# Mutating a minibinder against a Piscirickettsiaceae monooxygenase

A tryptophan in a loop was the landmark of this site on a monooxygenase from Piscirickettsiaceae. A 92-residue minibinder set a loop of its own against that ring and laid its first helix across nearby target helices. All structures and binding effects described here were predicted by computation, not measured.

Target sequence: MRSKPIQLGAMLHITPQLGQSAAQTYQSFTDLVQDLDHLGFDHAWVTEHHFNDMSLTPAPTQIMGHLLAKTERIQVGAAALLVGFHNPIAVAEQLAVLDRLYPRRVLCGFAKGGPFESQNSAFKADKDLSRSRMLEALPAMLELWQEQGACTHHGEHFQWQQLNLQPNAEITAQQLFVASGDAQTIAMAVQNGLGLMAAQFWDFDKIQQQITLYKRHAETYFSKPKPPRMMAARGLFMDRNAAVAKQQALEHIRSFREQKAKHWGKAPGPMAKLQPEEMLERMLCGTPEEVMDKVIHLLHNGVTDLVLNPLTQNHCLRTEQLHWFYNEIWQNLPNHTFAKSMAS

Starting binder: SSSISSAAKAKYLMMVKDNLLALKVLFPKYYNMFAEFVERFLANPSAEMEKEYEELMKEAVEEHGDDEYDDEDGQSLEDLLEDMLKTLMKLL

At the outset, the binder's helix 1 faced target residues including Gln184, Leu213, Arg216 and Tyr221. Loop residues Tyr69 and Asp73 of the binder met the tryptophan, Trp202, while Asp83 in helix 4 paired with target Arg131. In each round, a script mutated the best design so far, called the parent.

## Round 1: p.Lys24Glu

With p.Lys24Glu, predicted affinity rose, and the variant became the parent. Lys24, in helix 1, had held a positive charge close to target Arg216, whereas glutamate formed a salt bridge with it. Turning repulsion into attraction probably outweighed the loss of packing between binder Glu72 and target Pro115.

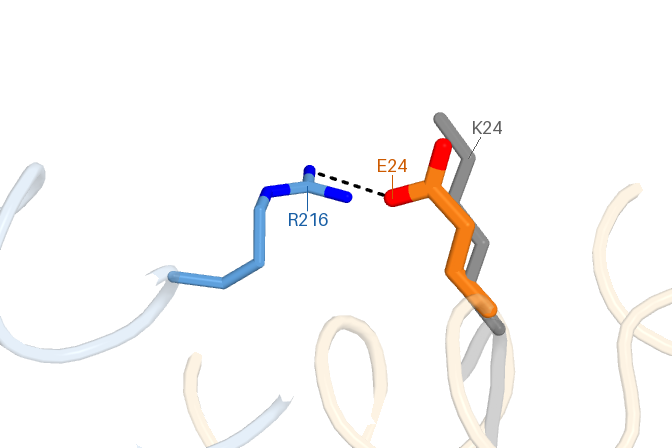
The p.Lys24Glu mutation beside target Arg216, with the old side chain gray, the new one orange and the target blue. The close-ups each come from a single predicted structure, whose polar contacts are dashed; only those that persist from model to model count as bonds in the text.

## Round 2: p.Glu68Ile

The loop mutation p.Glu68Ile left predicted affinity about level and was not kept. Both side chains only grazed target Pro270, so the hydrophobic replacement apparently found little surface to bury.

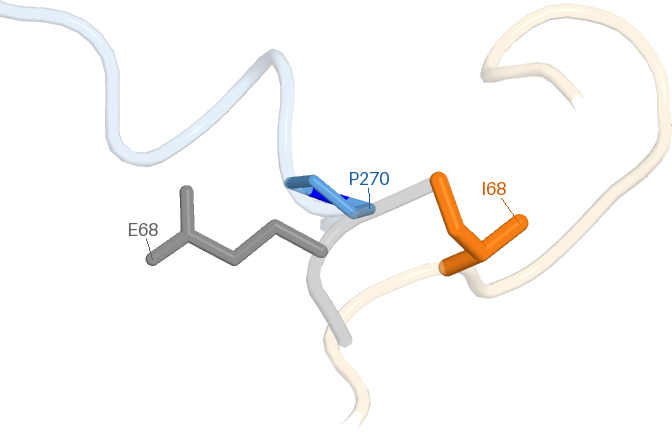
The p.Glu68Ile mutation near target Pro270, with the old binder overlaid on the new pose.

## Round 3: p.Val25Met

The mutation p.Val25Met was predicted to destabilize the complex and was dropped. Methionine preserved valine's packing against target Thr212 and Leu213 and extended to Arg216. However, the salt bridges from binder Glu24 to Arg216 and from binder Asp66 to target Lys273 disappeared. The longer side chain may have disturbed its neighbor's charge pairing.

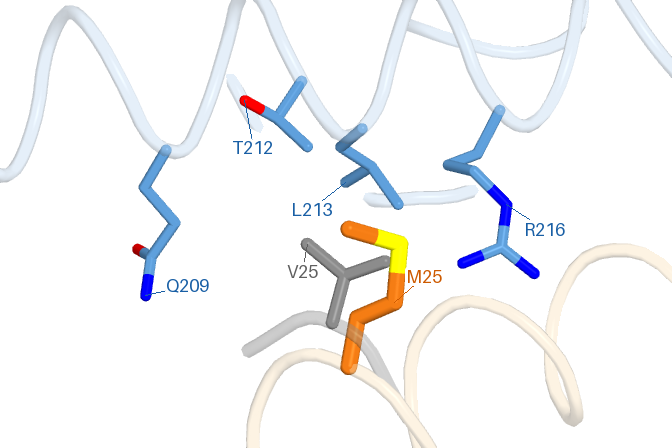
The p.Val25Met mutation among target Gln209, Thr212, Leu213 and Arg216.

## Round 4: p.Glu24Asp

Predicted affinity held steady with p.Glu24Asp, and Glu24 stayed. The shorter acid also formed the salt bridge to target Arg216, suggesting that charge mattered more than length here.

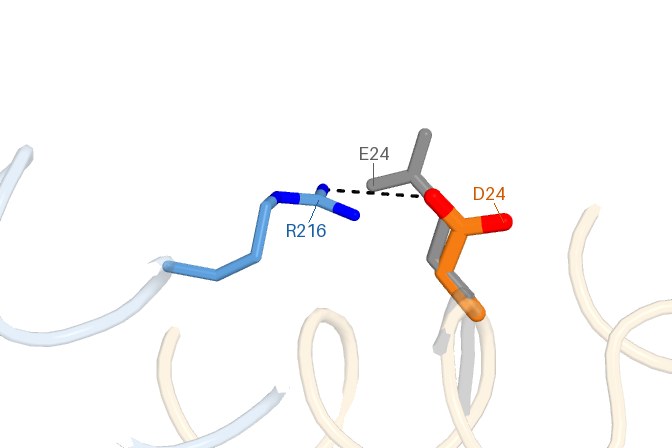
The p.Glu24Asp mutation beside target Arg216.

## Round 5: p.Met14Gln/p.Asp79Glu

Together, p.Met14Gln/p.Asp79Glu were predicted to stabilize the complex, and both were carried forward. In helix 1, Met14 had rested against target Tyr221, and the glutamine amide hydrogen-bonded to it instead. Position 79, in helix 4, made no lasting target contact with either acid. The hydrogen bond offered a plausible explanation, but neither mutation was tested alone.

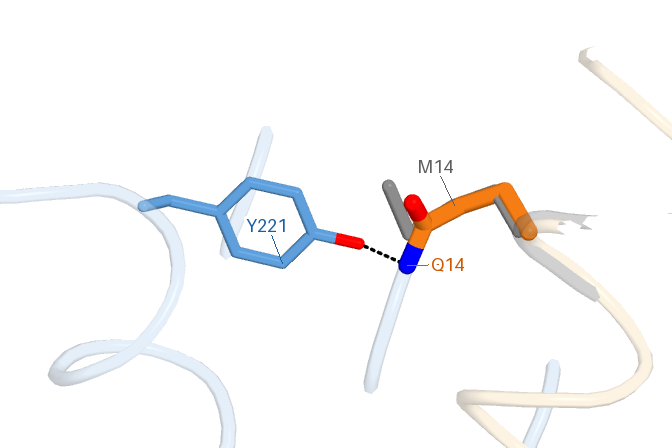
The p.Met14Gln mutation beside target Tyr221.

## Round 6: p.Gln75Asn

Predicted affinity fell with p.Gln75Asn, so the parent stood. From the binder loop, Gln75 had lain against target Asp182 and hydrogen-bonded to the backbone of Ala183. Asparagine kept the packing but lost the bond, probably because it was a methylene too short. A new hydrogen bond from binder Tyr69 to target Asp203 and a salt bridge from binder Glu79 to target Arg131 did not compensate.

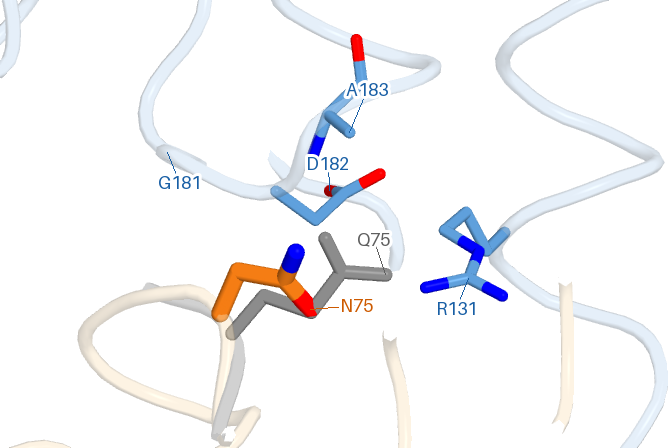
The p.Gln75Asn mutation with target Arg131, Gly181, Asp182 and Ala183.

## Round 7: p.Asp18Asn

After p.Asp18Asn, predicted affinity rose, giving a new parent. Asp18, in helix 1, had touched target Ala187 and His217 and hydrogen-bonded to Tyr221. Asparagine retained the packing but bonded to target Gln184 instead, also settling against it. Unlike a carboxylate, an amide can donate hydrogen bonds as well as accept them, which may have suited this spot. Elsewhere, binder Leu21 gained contact with target Leu213, while binder Asp70 left target Pro270.

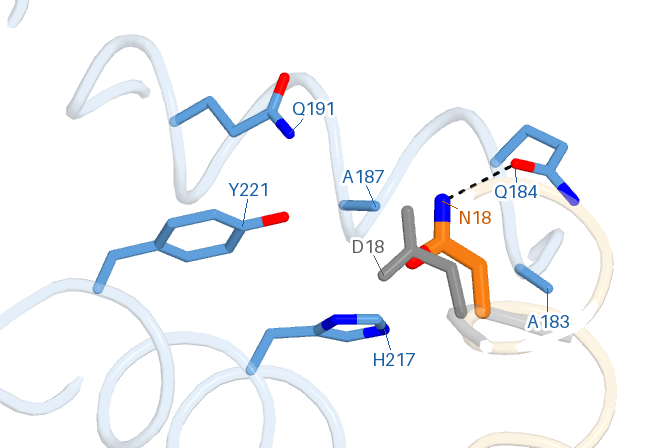
The p.Asp18Asn mutation among target Gln184, Ala187, His217 and Tyr221.

## Round 8: p.Glu72Asp

The mutation p.Glu72Asp made little difference to predicted affinity and was set aside. Glu72 in the binder loop had leaned on target Pro115, while aspartate found no consistent partner. The proline contact therefore seemed to contribute little.

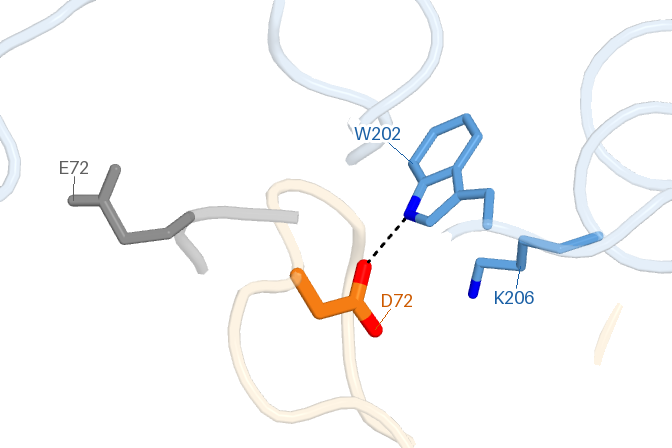
The p.Glu72Asp mutation with target Trp202 and Lys206, the old binder overlaid on the new pose.

## Round 9: p.Val25Ala

With p.Val25Ala, predicted affinity fell, and valine was retained. Alanine gave up valine's packing against target Thr212 and Leu213, merely brushing Leu213 and Arg216. Binder Asn18, Leu21 and Glu72 also lost their packing against target Gln184, Leu213 and Pro115, respectively. Taken with methionine, this suggested a space best filled by a side chain of intermediate size.

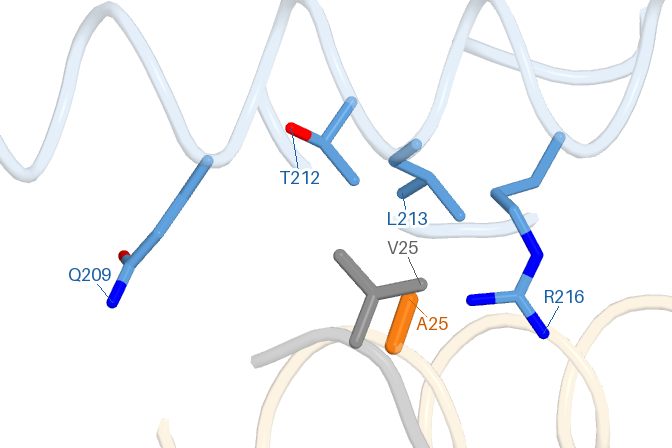
The p.Val25Ala mutation among target Gln209, Thr212, Leu213 and Arg216.

## Round 10: p.Asn19Tyr

The helix 1 mutation p.Asn19Tyr was predicted to be roughly neutral and was not adopted. Asparagine's hydrogen bond to target Gln184 gave way to tyrosine packing against Ala183 and Gln184, perhaps an even exchange.

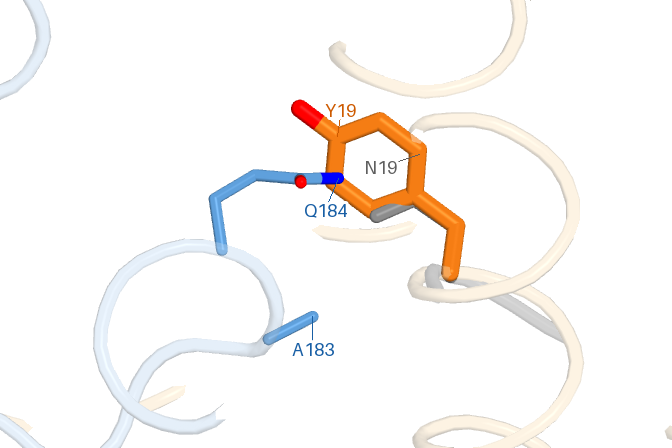
The p.Asn19Tyr mutation beside target Ala183 and Gln184.

## Round 11: p.Asn18His

Introducing p.Asn18His was predicted to destabilize the complex, and Asn18 remained. Histidine kept asparagine's contacts with target Gln184, Ala187 and His217 and added a hydrogen bond to Tyr221. In the binder loop, Glu72 gained a salt bridge to target Lys260, and Glu68 lost contact with target Leu274. These contacts did not readily explain the decline, although the bulkier ring may have fitted less comfortably.

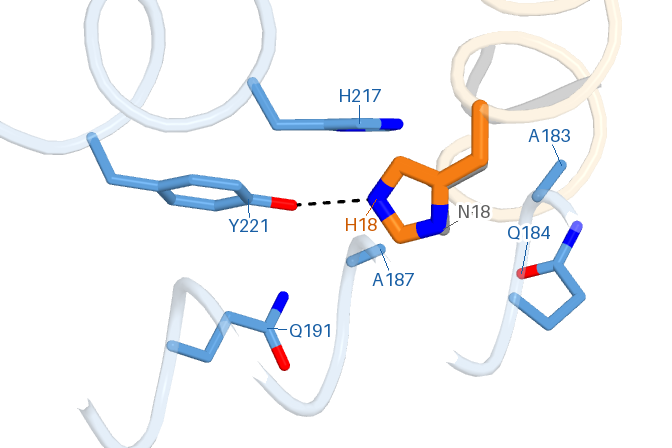
The p.Asn18His mutation among target Gln184, Ala187, His217 and Tyr221.

## Round 12: p.Asn18Gln/p.Leu21Ser

With p.Asn18Gln/p.Leu21Ser, predicted affinity fell sharply, and the pair was discarded. Gln18 still met target Ala187 and His217 but no longer engaged Gln184. Small, polar Ser21 scarcely reached target Leu213, Arg216 and His217, against which leucine had nestled. The binder shifted, and its Met15 and Asn19 also lost their hold on Gln184. Losing hydrophobic support and polar contacts together probably unseated helix 1, though the share due to each mutation remained unknown.

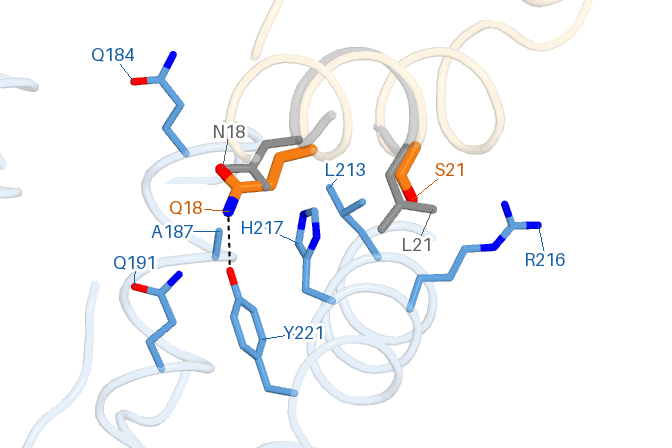
The p.Asn18Gln/p.Leu21Ser mutations with target Gln184, Ala187, Leu213, Arg216 and His217.

## Round 13: p.Asn18Asp/p.Glu24Lys

The combination p.Asn18Asp/p.Glu24Lys was predicted to destabilize the complex, leaving the parent in place. Both positions had returned to their starting residues. Asp18 bonded to target Tyr221 instead of Gln184, Lys24 lacked the bridge to target Arg216, and binder Leu21 slipped off target Leu213. The result agreed with rounds 1 and 7 without separating the two effects.

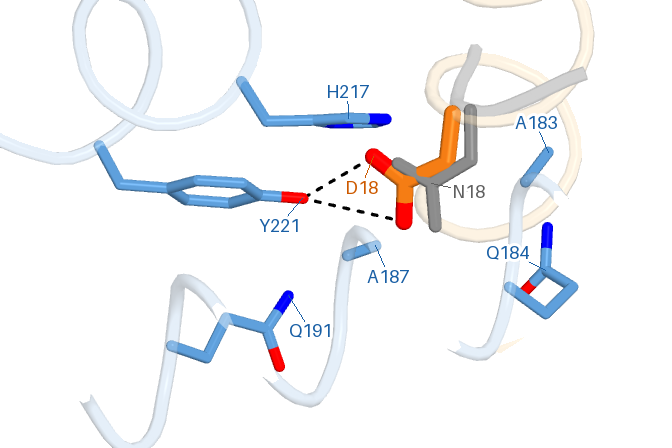
The p.Asn18Asp mutation among target Gln184, Ala187, His217 and Tyr221.

## Round 14: p.Glu68Gln

Predicted affinity hardly moved with p.Glu68Gln, which was not retained. In this parent, Glu68 touched target Leu274 and formed a salt bridge with Arg282, but also sat near the negative Asp203. Glutamine only skimmed target Pro270. Attraction and repulsion may have been removed together, or, as isoleucine had suggested, the position simply mattered little.

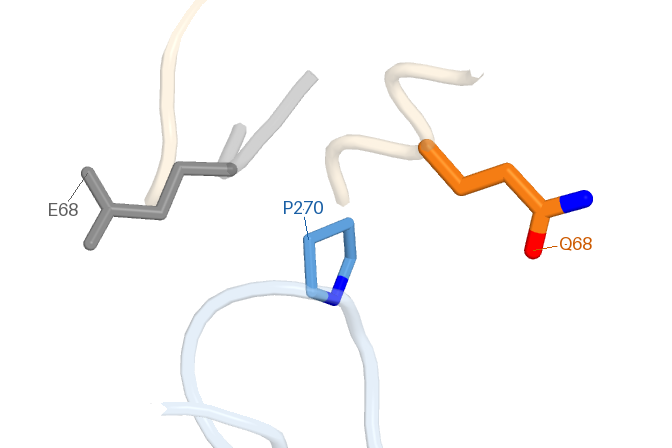
The p.Glu68Gln mutation near target Pro270, with the old binder overlaid on the new pose.

## Round 15: p.Gln75Glu

The mutation p.Gln75Glu left predicted affinity essentially unchanged, and glutamine stayed. Glutamate preserved the packing against target Asp182 and the hydrogen bond to the Ala183 backbone. It also put a like charge beside Asp182, possibly offset by a new salt bridge from binder Asp71 to target Lys112. Compared with round 6, this pointed to reach as the main requirement.

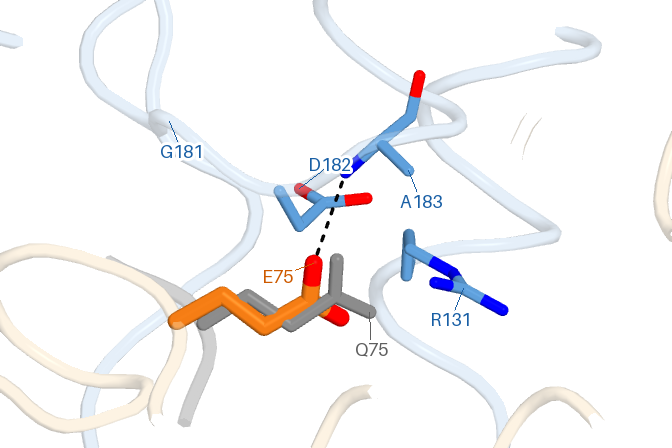
The p.Gln75Glu mutation with target Arg131, Gly181, Asp182 and Ala183.

## Round 16: p.Leu26Lys/p.Glu72Trp

For p.Leu26Lys/p.Glu72Trp, predicted affinity was about that of the parent, and neither mutation was kept. Lys26, in helix 1, lay against target Gln209 as leucine had, adding a backbone hydrogen bond. Trp72 exchanged target Pro115 for a hydrophobic patch of Met11, Ala79, Ala179, Met197, Ala198, Ala199 and Met231, while binder Tyr69 lost contact with target Lys206. The contacts did not explain why so much new packing brought no gain, and either mutation could have masked the other.

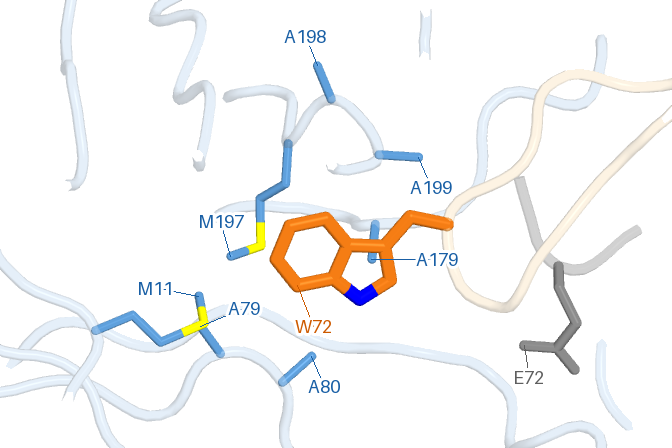
The p.Glu72Trp mutation among target Met11, Ala79, Ala179, Met197 and Ala199, with the old binder overlaid on the new pose.

## The design with p.Met14Gln/p.Asp18Asn/p.Lys24Glu/p.Asp79Glu

The best design overall was the parent established in round 7. Its predicted affinity stood far above that of the starting binder, and its interface was modelled with confidence.

Final binder: SSSISSAAKAKYLQMVKNNLLALEVLFPKYYNMFAEFVERFLANPSAEMEKEYEELMKEAVEEHGDDEYDDEDGQSLEELLEDMLKTLMKLL

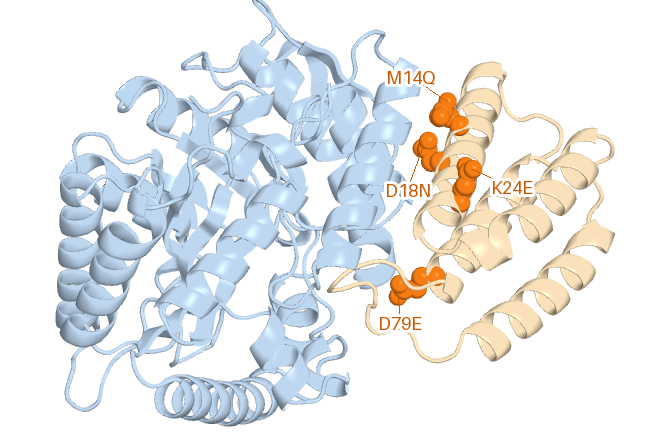
The final complex, with the target pale blue, the binder pale orange and side chains that differ from the start as orange spheres.

## What this target wanted from a binder

The predictions favored a closely fitted helix 1. That meant an acid of either length at position 24 opposite target Arg216, a compact neutral amide at 18 beside target Gln184, and a valine-sized hydrophobic residue at 25 against target Thr212 and Leu213. Binder Leu21 appeared to support this face, although it was never changed alone. Gln14 and Glu79 were favored only as a pair, and neither held a steady target contact in the final complex.

In the binder loop, the predictions favored a side chain at 75 long enough to bond to the target's Ala183 backbone. Positions 68 and 72, like 19 in the helix, tolerated the replacements tried. Binder Met15, Ala22, Tyr69, Asp73 and Asp83 also lined the interface, but their preferences went untested.

The changes to avoid, on these predictions, were a positive charge at 24, aspartate or histidine at 18, alanine or methionine at 25, shortening at 75, and glutamine at 18 combined with serine at 21.